Student: The target is a bacterial TfoX/Sxy family protein: MARDWLLEEMVREALGDTTGITEKAMFGGLCWLLDGHLLCAASQKGMMVRLGKGEDGWALAHPEIVTVTMGERTMPGWVRVPPGPSRDDDMLRRNLIDKAVTFVARLSSKPGLR

The starting binder is a nanobody: QWQLVESGGGLVQAGGSLRLSCTASGFKLSNFENGWYRQTAGNEREWVAFIDFEDNAFYADSVKGRFTISRDNAKNTVYLQMNSLKPEDTAVYYCAAWHGKPFEDSWGQGTPVTVSS

How does it sit on the target?

Tutor: All structures and binding effects here are inferred by computation, not observed. Numbering runs sequentially along each chain, without an antibody scheme.

In CDR1, the binder's Glu33 rests against target His37, hydrogen-bonds to the Leu38 backbone and forms a salt bridge with Arg50. In CDR2, Asp52 pairs with that same arginine, while Phe50 and Phe58, with framework Trp47, cover a hydrophobic target surface that includes Met26, Phe27 and Met48. In CDR3, Trp98 lies against target Lys24, Met26 and Leu33, Lys101 touches target Thr22, and Asp105 pairs with target Lys24. This is our first template, meaning the best design so far, on which mutations are made.

Student: Does the Trp98→Leu design bind less or more avidly than the template?

Tutor: Less avidly, by prediction. Leucine keeps target Lys24 and Leu33 and adds Gly36, but no longer reaches Met26. Losing the ring's contact with that methionine may be the cost.

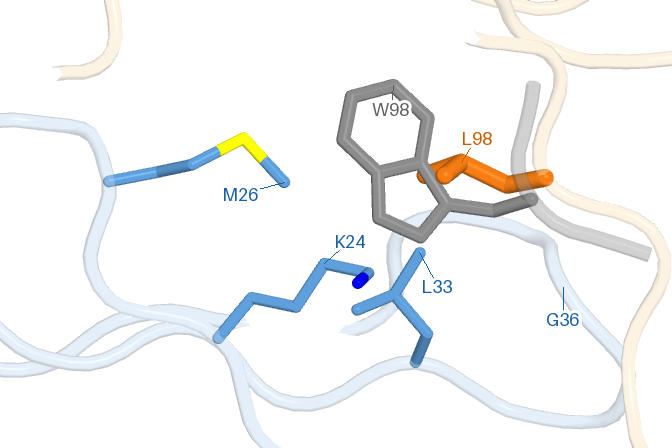
Trp98→Leu, with the old side chain gray, the new one orange, and target Lys24, Met26, Leu33 and Gly36 blue. Dashes in these pictures mark polar contacts in a single prediction; the text counts only contacts that most of the models share.

Student: Evaluate Glu33→Ile against the template.

Tutor: It probably underperforms by a wide margin, and no reliable binding pose emerges. Isoleucine can supply neither the salt bridge to target Arg50 nor a side-chain hydrogen bond to the Leu38 backbone, which plausibly removes an anchor.

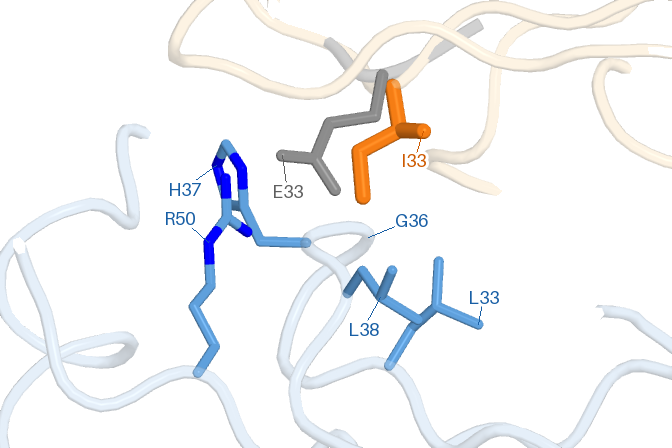
Glu33→Ile, overlaid on the template's pose, beside target His37, Leu38 and Arg50.

Student: What affinity change is expected for Glu33→Asp?

Tutor: A decrease. Aspartate preserves the links to target Arg50 and Leu38 but, being one carbon shorter, stops packing against His37. Reach seems to matter as well as charge.

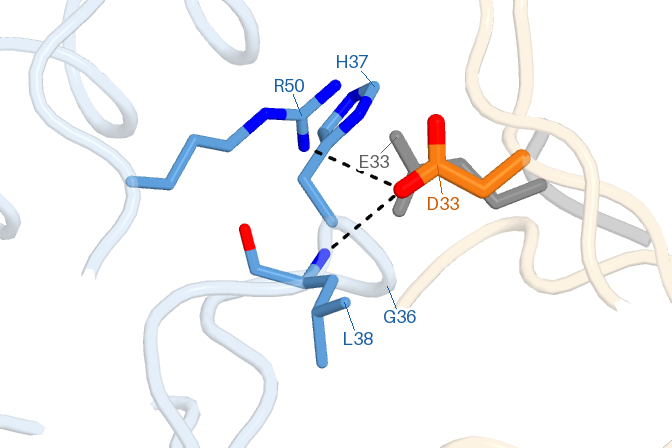
Glu33→Asp beside target His37, Leu38 and Arg50.

Student: With Phe50→Lys, Phe58→Leu and Tyr59→Thr together, is binding weaker or stronger?

Tutor: It is predicted to be far weaker, with no dependable placement of the binder. Lysine brings a charge to where Phe50 meets target Met26, Phe27 and Leu38, and leucine shrinks Phe58's broad hydrophobic face. Binder Tyr59 only grazes target Met70, but the blame cannot be divided among the three.

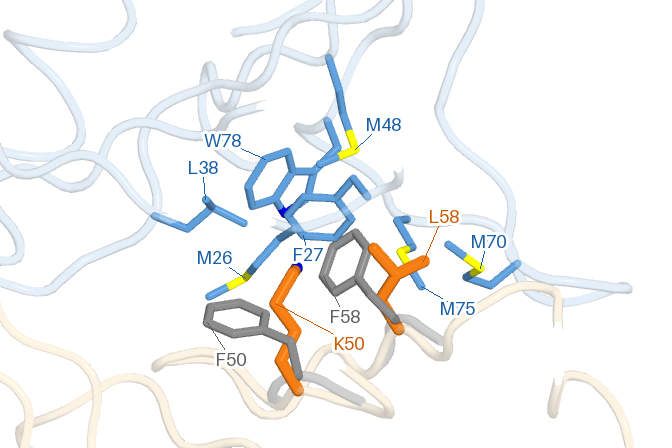
Phe50→Lys and Phe58→Leu, overlaid on the template's pose, near target Met26, Phe27, Leu38, Met48 and Trp78.

Student: How does Phe58→Ile alone compare with the template?

Tutor: It probably underperforms. Isoleucine still touches target Phe27, Met48, Met70 and Met75 but loses Trp78, and binder Lys101 leaves target Thr22. The larger, flat ring appears to fill this patch better.

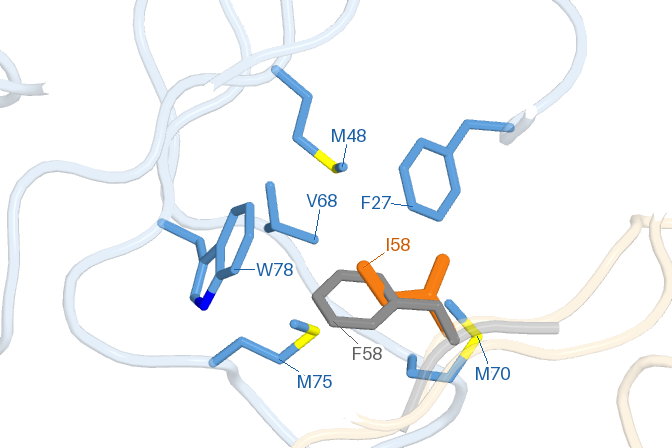
Phe58→Ile among target Phe27, Met48, Met70, Met75 and Trp78.

Student: What should Phe50→Ile do to affinity?

Tutor: A large decrease is expected. Isoleucine retains target Met26 and Phe27 but not Leu38, the pose shifts, and binder Lys101 again loses target Thr22. Being hydrophobic seems insufficient here, perhaps because branching next to the backbone fits poorly.

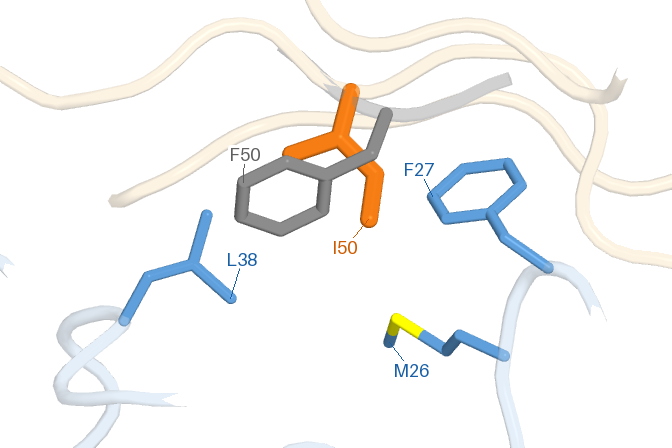
Phe50→Ile beside target Met26, Phe27 and Leu38.

Student: Does the Phe50→Glu design bind less or more avidly?

Tutor: Much less avidly, the prediction says, and it yields no trustworthy pose. Target Met26, Phe27 and Leu38, which surround the phenylalanine, would offer a buried carboxylate little to replace the water it gives up.

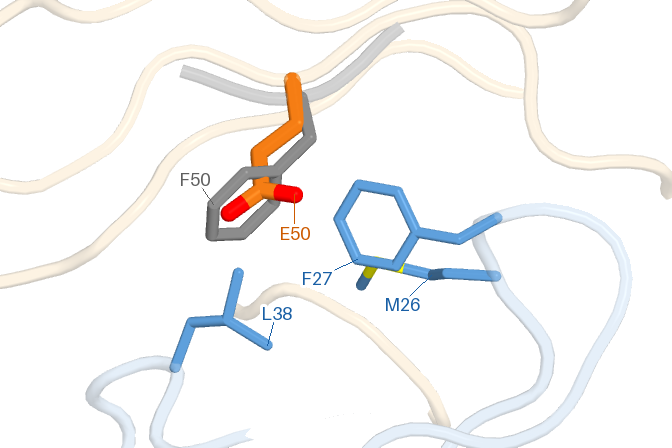
Phe50→Glu, overlaid on the template's pose, facing target Met26, Phe27 and Leu38.

Student: Assess the combination of Tyr59→Trp, Trp98→Ile and Phe103→Trp.

Tutor: It probably matches the template, which stays. Binder Trp59 now lies against target Met70 and Gly71. Ile98 keeps target Lys24 and trades Met26 and Leu33 for Gly36, while binder Trp103 loses target Leu113 and finds no steady partner. Gains and losses may cancel.

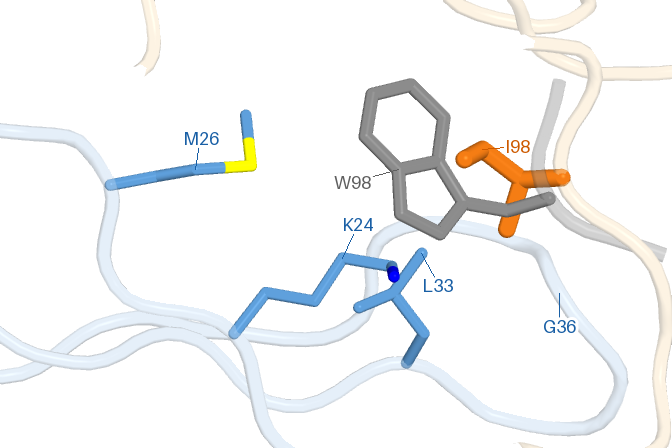
Trp98→Ile beside target Lys24, Met26, Leu33 and Gly36.

Student: What is the expected affinity change for Lys101→Leu?

Tutor: A large decrease, with no convincing pose. The lysine simply rests against target Thr22, and that contact does not explain so big an effect.

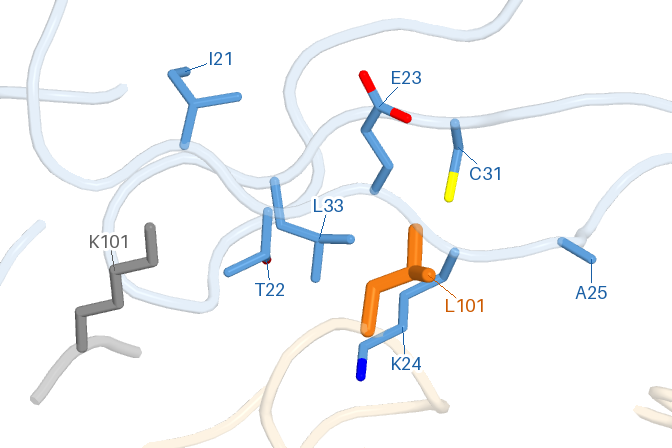
Lys101→Leu, overlaid on the template's pose, near target Thr22, Lys24 and Leu33.

Student: And does Lys101→Ile weaken or strengthen binding?

Tutor: It greatly weakens predicted binding, and again the binder has no clear placement. Two hydrophobic replacements fare alike beside target Thr22, so lysine's charge or flexibility may support the CDR3 loop, though that is conjecture.

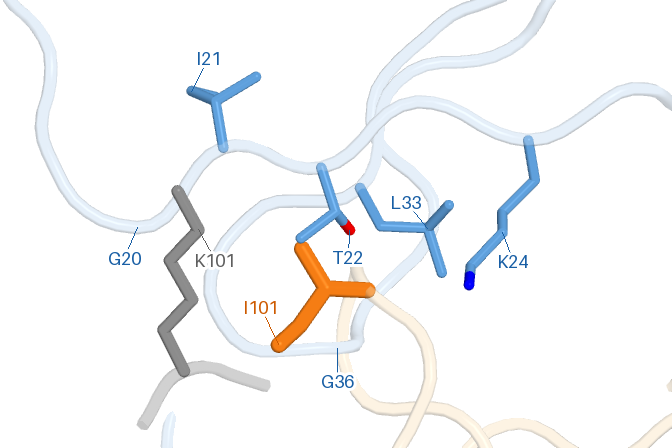
Lys101→Ile, overlaid on the template's pose, near target Thr22, Lys24 and Leu33.

Student: Evaluate Trp98→Phe.

Tutor: It probably outperforms the template, and takes its place. Phenylalanine holds target Lys24, Met26 and Leu33 while adding Gly36. Binder Glu33 also gains a hydrogen bond to target His37. Both gains appear with leucine too, so the likelier distinction is a compact ring that makes them without giving up target Met26.

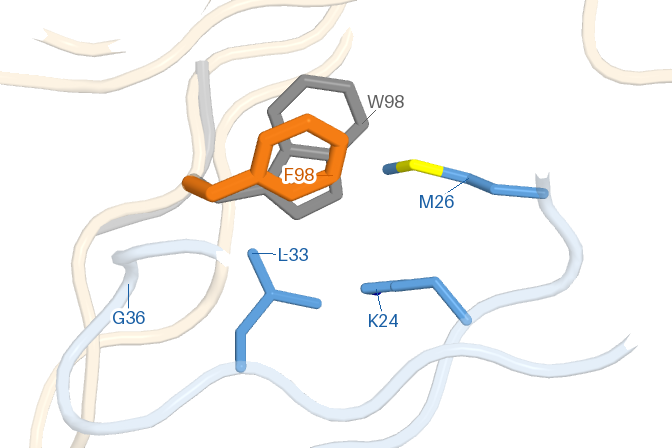
Trp98→Phe beside target Lys24, Met26, Leu33 and Gly36.

Student: On this new template, how should Phe98→Asp change affinity?

Tutor: A steep drop is predicted, with no reliable pose. Aspartate might seem a partner for target Lys24, but the ring it replaces also covers target Met26 and Leu33, where a short, charged group is presumably unwelcome.

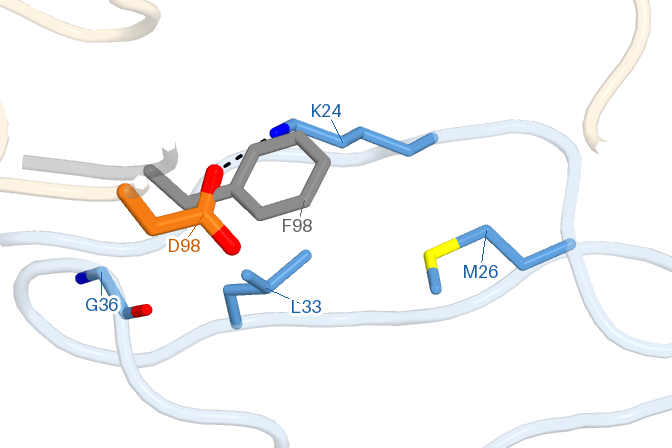
Phe98→Asp near target Lys24, Met26, Leu33 and Gly36.

Student: Does a design with Glu33→Gly, Phe58→Tyr and Asp105→Glu bind less or more avidly?

Tutor: Far less avidly, as modelled, and its placement is uncertain. Glycine deletes the side chain that engages target His37, Leu38 and Arg50, a reasonable suspect given the earlier Glu33 mutations. However, tyrosine also adds a hydroxyl at the hydrophobic patch, and glutamate lengthens the partner of target Lys24, so no single cause is isolated.

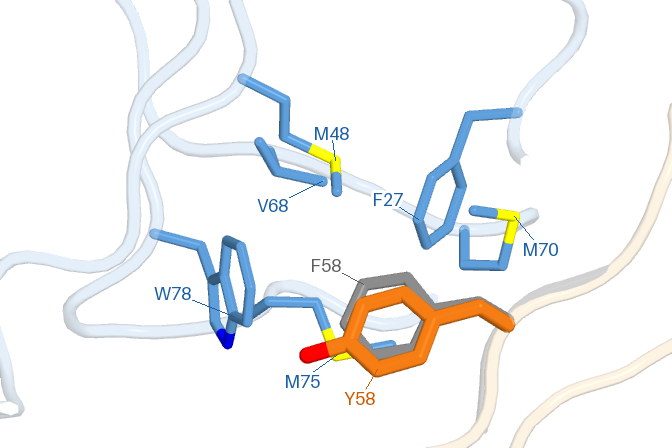
Phe58→Tyr, overlaid on the template's pose, among target Phe27, Met48, Met70 and Trp78.

Student: How does Asp52→Tyr measure up?

Tutor: It probably falls short of the template. Tyrosine contacts target Arg50, Met75 and Trp78 and hydrogen-bonds to the last, but gives up the salt bridge to Arg50. Binder Glu54 loses its own bridge to that arginine, and binder Tyr37 its hydrogen bond to the target's Ala25 backbone. Extra packing apparently fails to repay these polar losses.

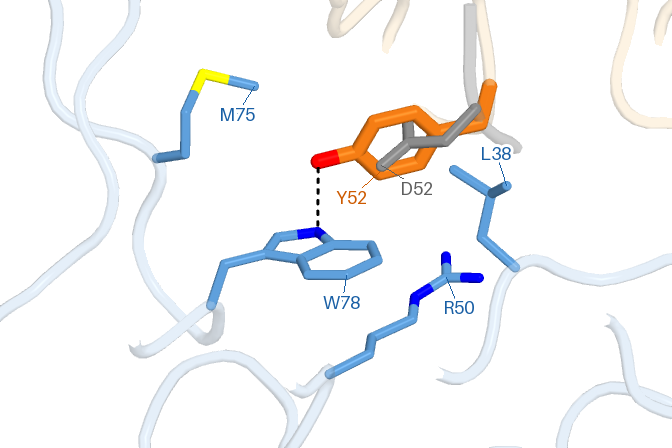
Asp52→Tyr beside target Arg50, Met75 and Trp78.

Student: What affinity change is expected for Tyr59→Phe?

Tutor: None to speak of, so the template stays. Either ring only brushes target Met70, suggesting that the hydroxyl contributes little.

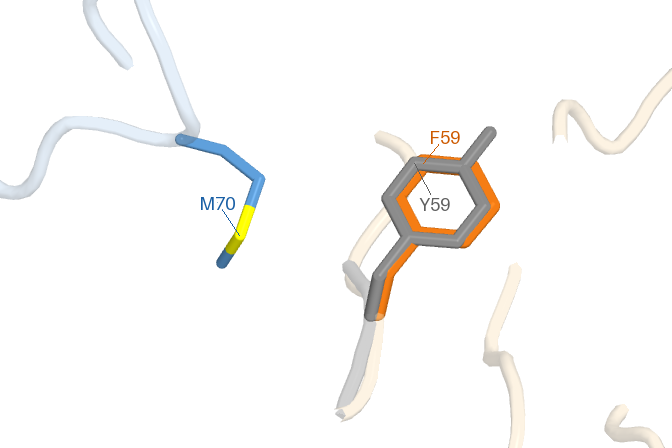
Tyr59→Phe near target Met70.

Student: Is binding looser or tighter with Gly100→Lys?

Tutor: It is predicted to be about equal, and the mutation is not kept. Glycine skims target Asp35 and Gly36, whereas lysine leans on Asp35 without forming a salt bridge. Binder Tyr37 and Lys101 lose their respective contacts with target Ala25 and Thr22, possibly offsetting that gain.

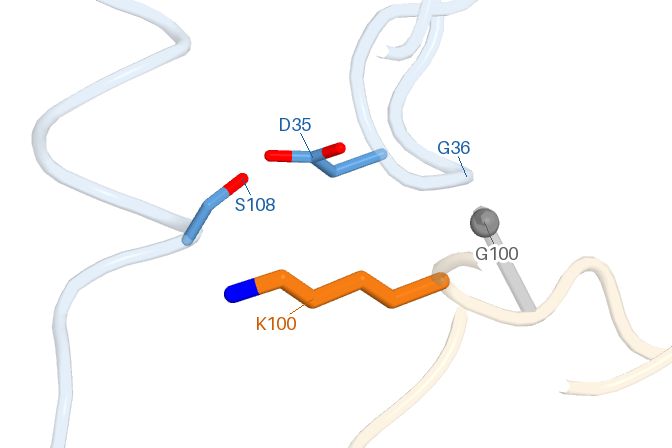
Gly100→Lys near target Asp35, Gly36 and Ser108.

Student: Evaluate Phe50→Met against the template.

Tutor: It probably outperforms it, and becomes the new template, with Phe98 retained. Going in, Phe50 touches target Met26 and Leu38, while methionine touches only Met26. Elsewhere, binder Phe32 and Phe103 gain contact with target Leu113, and binder Glu33 swaps its hydrogen bond to target Leu38 for packing. The local contacts do not explain the improvement, but a flexible, unbranched side chain may let the interface settle in a way isoleucine cannot.

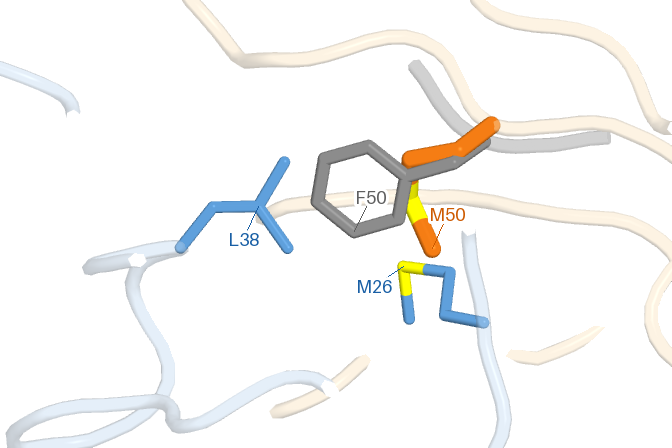
Phe50→Met beside target Met26 and Leu38.

Student: What affinity change is expected from Phe53→Thr, Tyr59→Glu and Phe98→Leu together?

Tutor: An increase, so all three are kept. Thr53 exchanges the ring's packing against target His37 and Leu107 for a hydrogen bond to Arg50. Glu59 replaces a glancing contact with target Met70 by a salt bridge to Arg73. Leu98 keeps target Lys24 and trades Leu33 for Gly36. Binder Met50 now reaches target Leu38, and binder Glu54 engages target Lys53 and Phe103, although binder Tyr37 loses its bond to target Ala25.

The new polar links may drive the gain, but none is tested alone. Leucine at 98 does worse than tryptophan in the starting design, so it may simply be tolerated here.

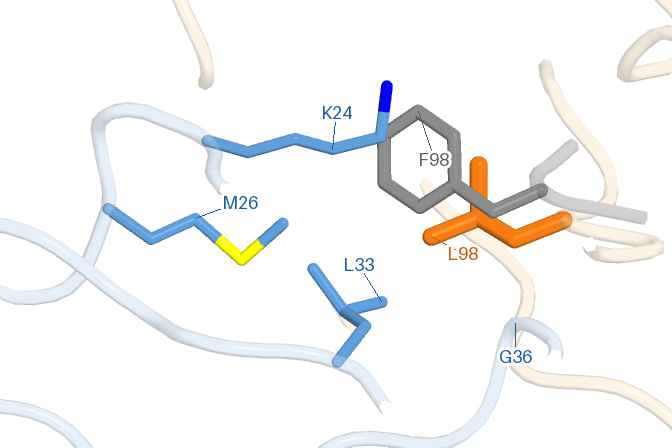
Phe98→Leu beside target Lys24, Met26, Leu33 and Gly36.

Student: Which design is best overall?

Tutor: That one, which differs from the start by Phe50→Met, Phe53→Thr, Tyr59→Glu and Trp98→Leu. It is predicted to bind far better than the starting design, with a confidently modelled interface.

Its sequence is: QWQLVESGGGLVQAGGSLRLSCTASGFKLSNFENGWYRQTAGNEREWVAMIDTEDNAFEADSVKGRFTISRDNAKNTVYLQMNSLKPEDTAVYYCAALHGKPFEDSWGQGTPVTVSS

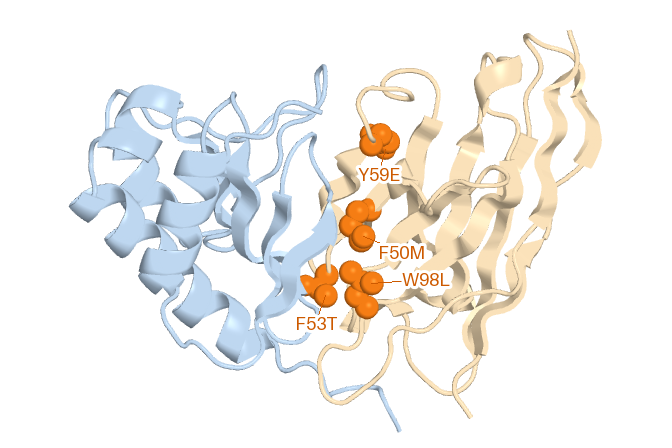
The whole final complex, with the target pale blue, the binder pale orange and the side chains that differ from the start as orange spheres.

Student: So what does this target want from a binder?

Tutor: The predictions favor acidic and polar side chains facing its basic residues. Target Arg50 is the hub, met by binder Glu33, Asp52, Thr53 and Glu54. Position 33 does best with glutamate's charge and length, and 52 does better with aspartate than tyrosine. Binder Glu59 and Asp105 pair with target Arg73 and Lys24, though their individual worth is untested.

They also favor well-shaped hydrophobic cover for the target's methionine-rich surface. On the binder, that means Trp47, methionine ahead of phenylalanine at 50, and phenylalanine at 58. Position 98 suits a nonpolar side chain, with phenylalanine the best single mutation and leucine workable in combination.

They argue against charges at binder positions 50 and 98, isoleucine at 50 or 58, stripping target Arg50 of its acidic partners, and replacing binder Lys101 with leucine or isoleucine, however modest its contact looks.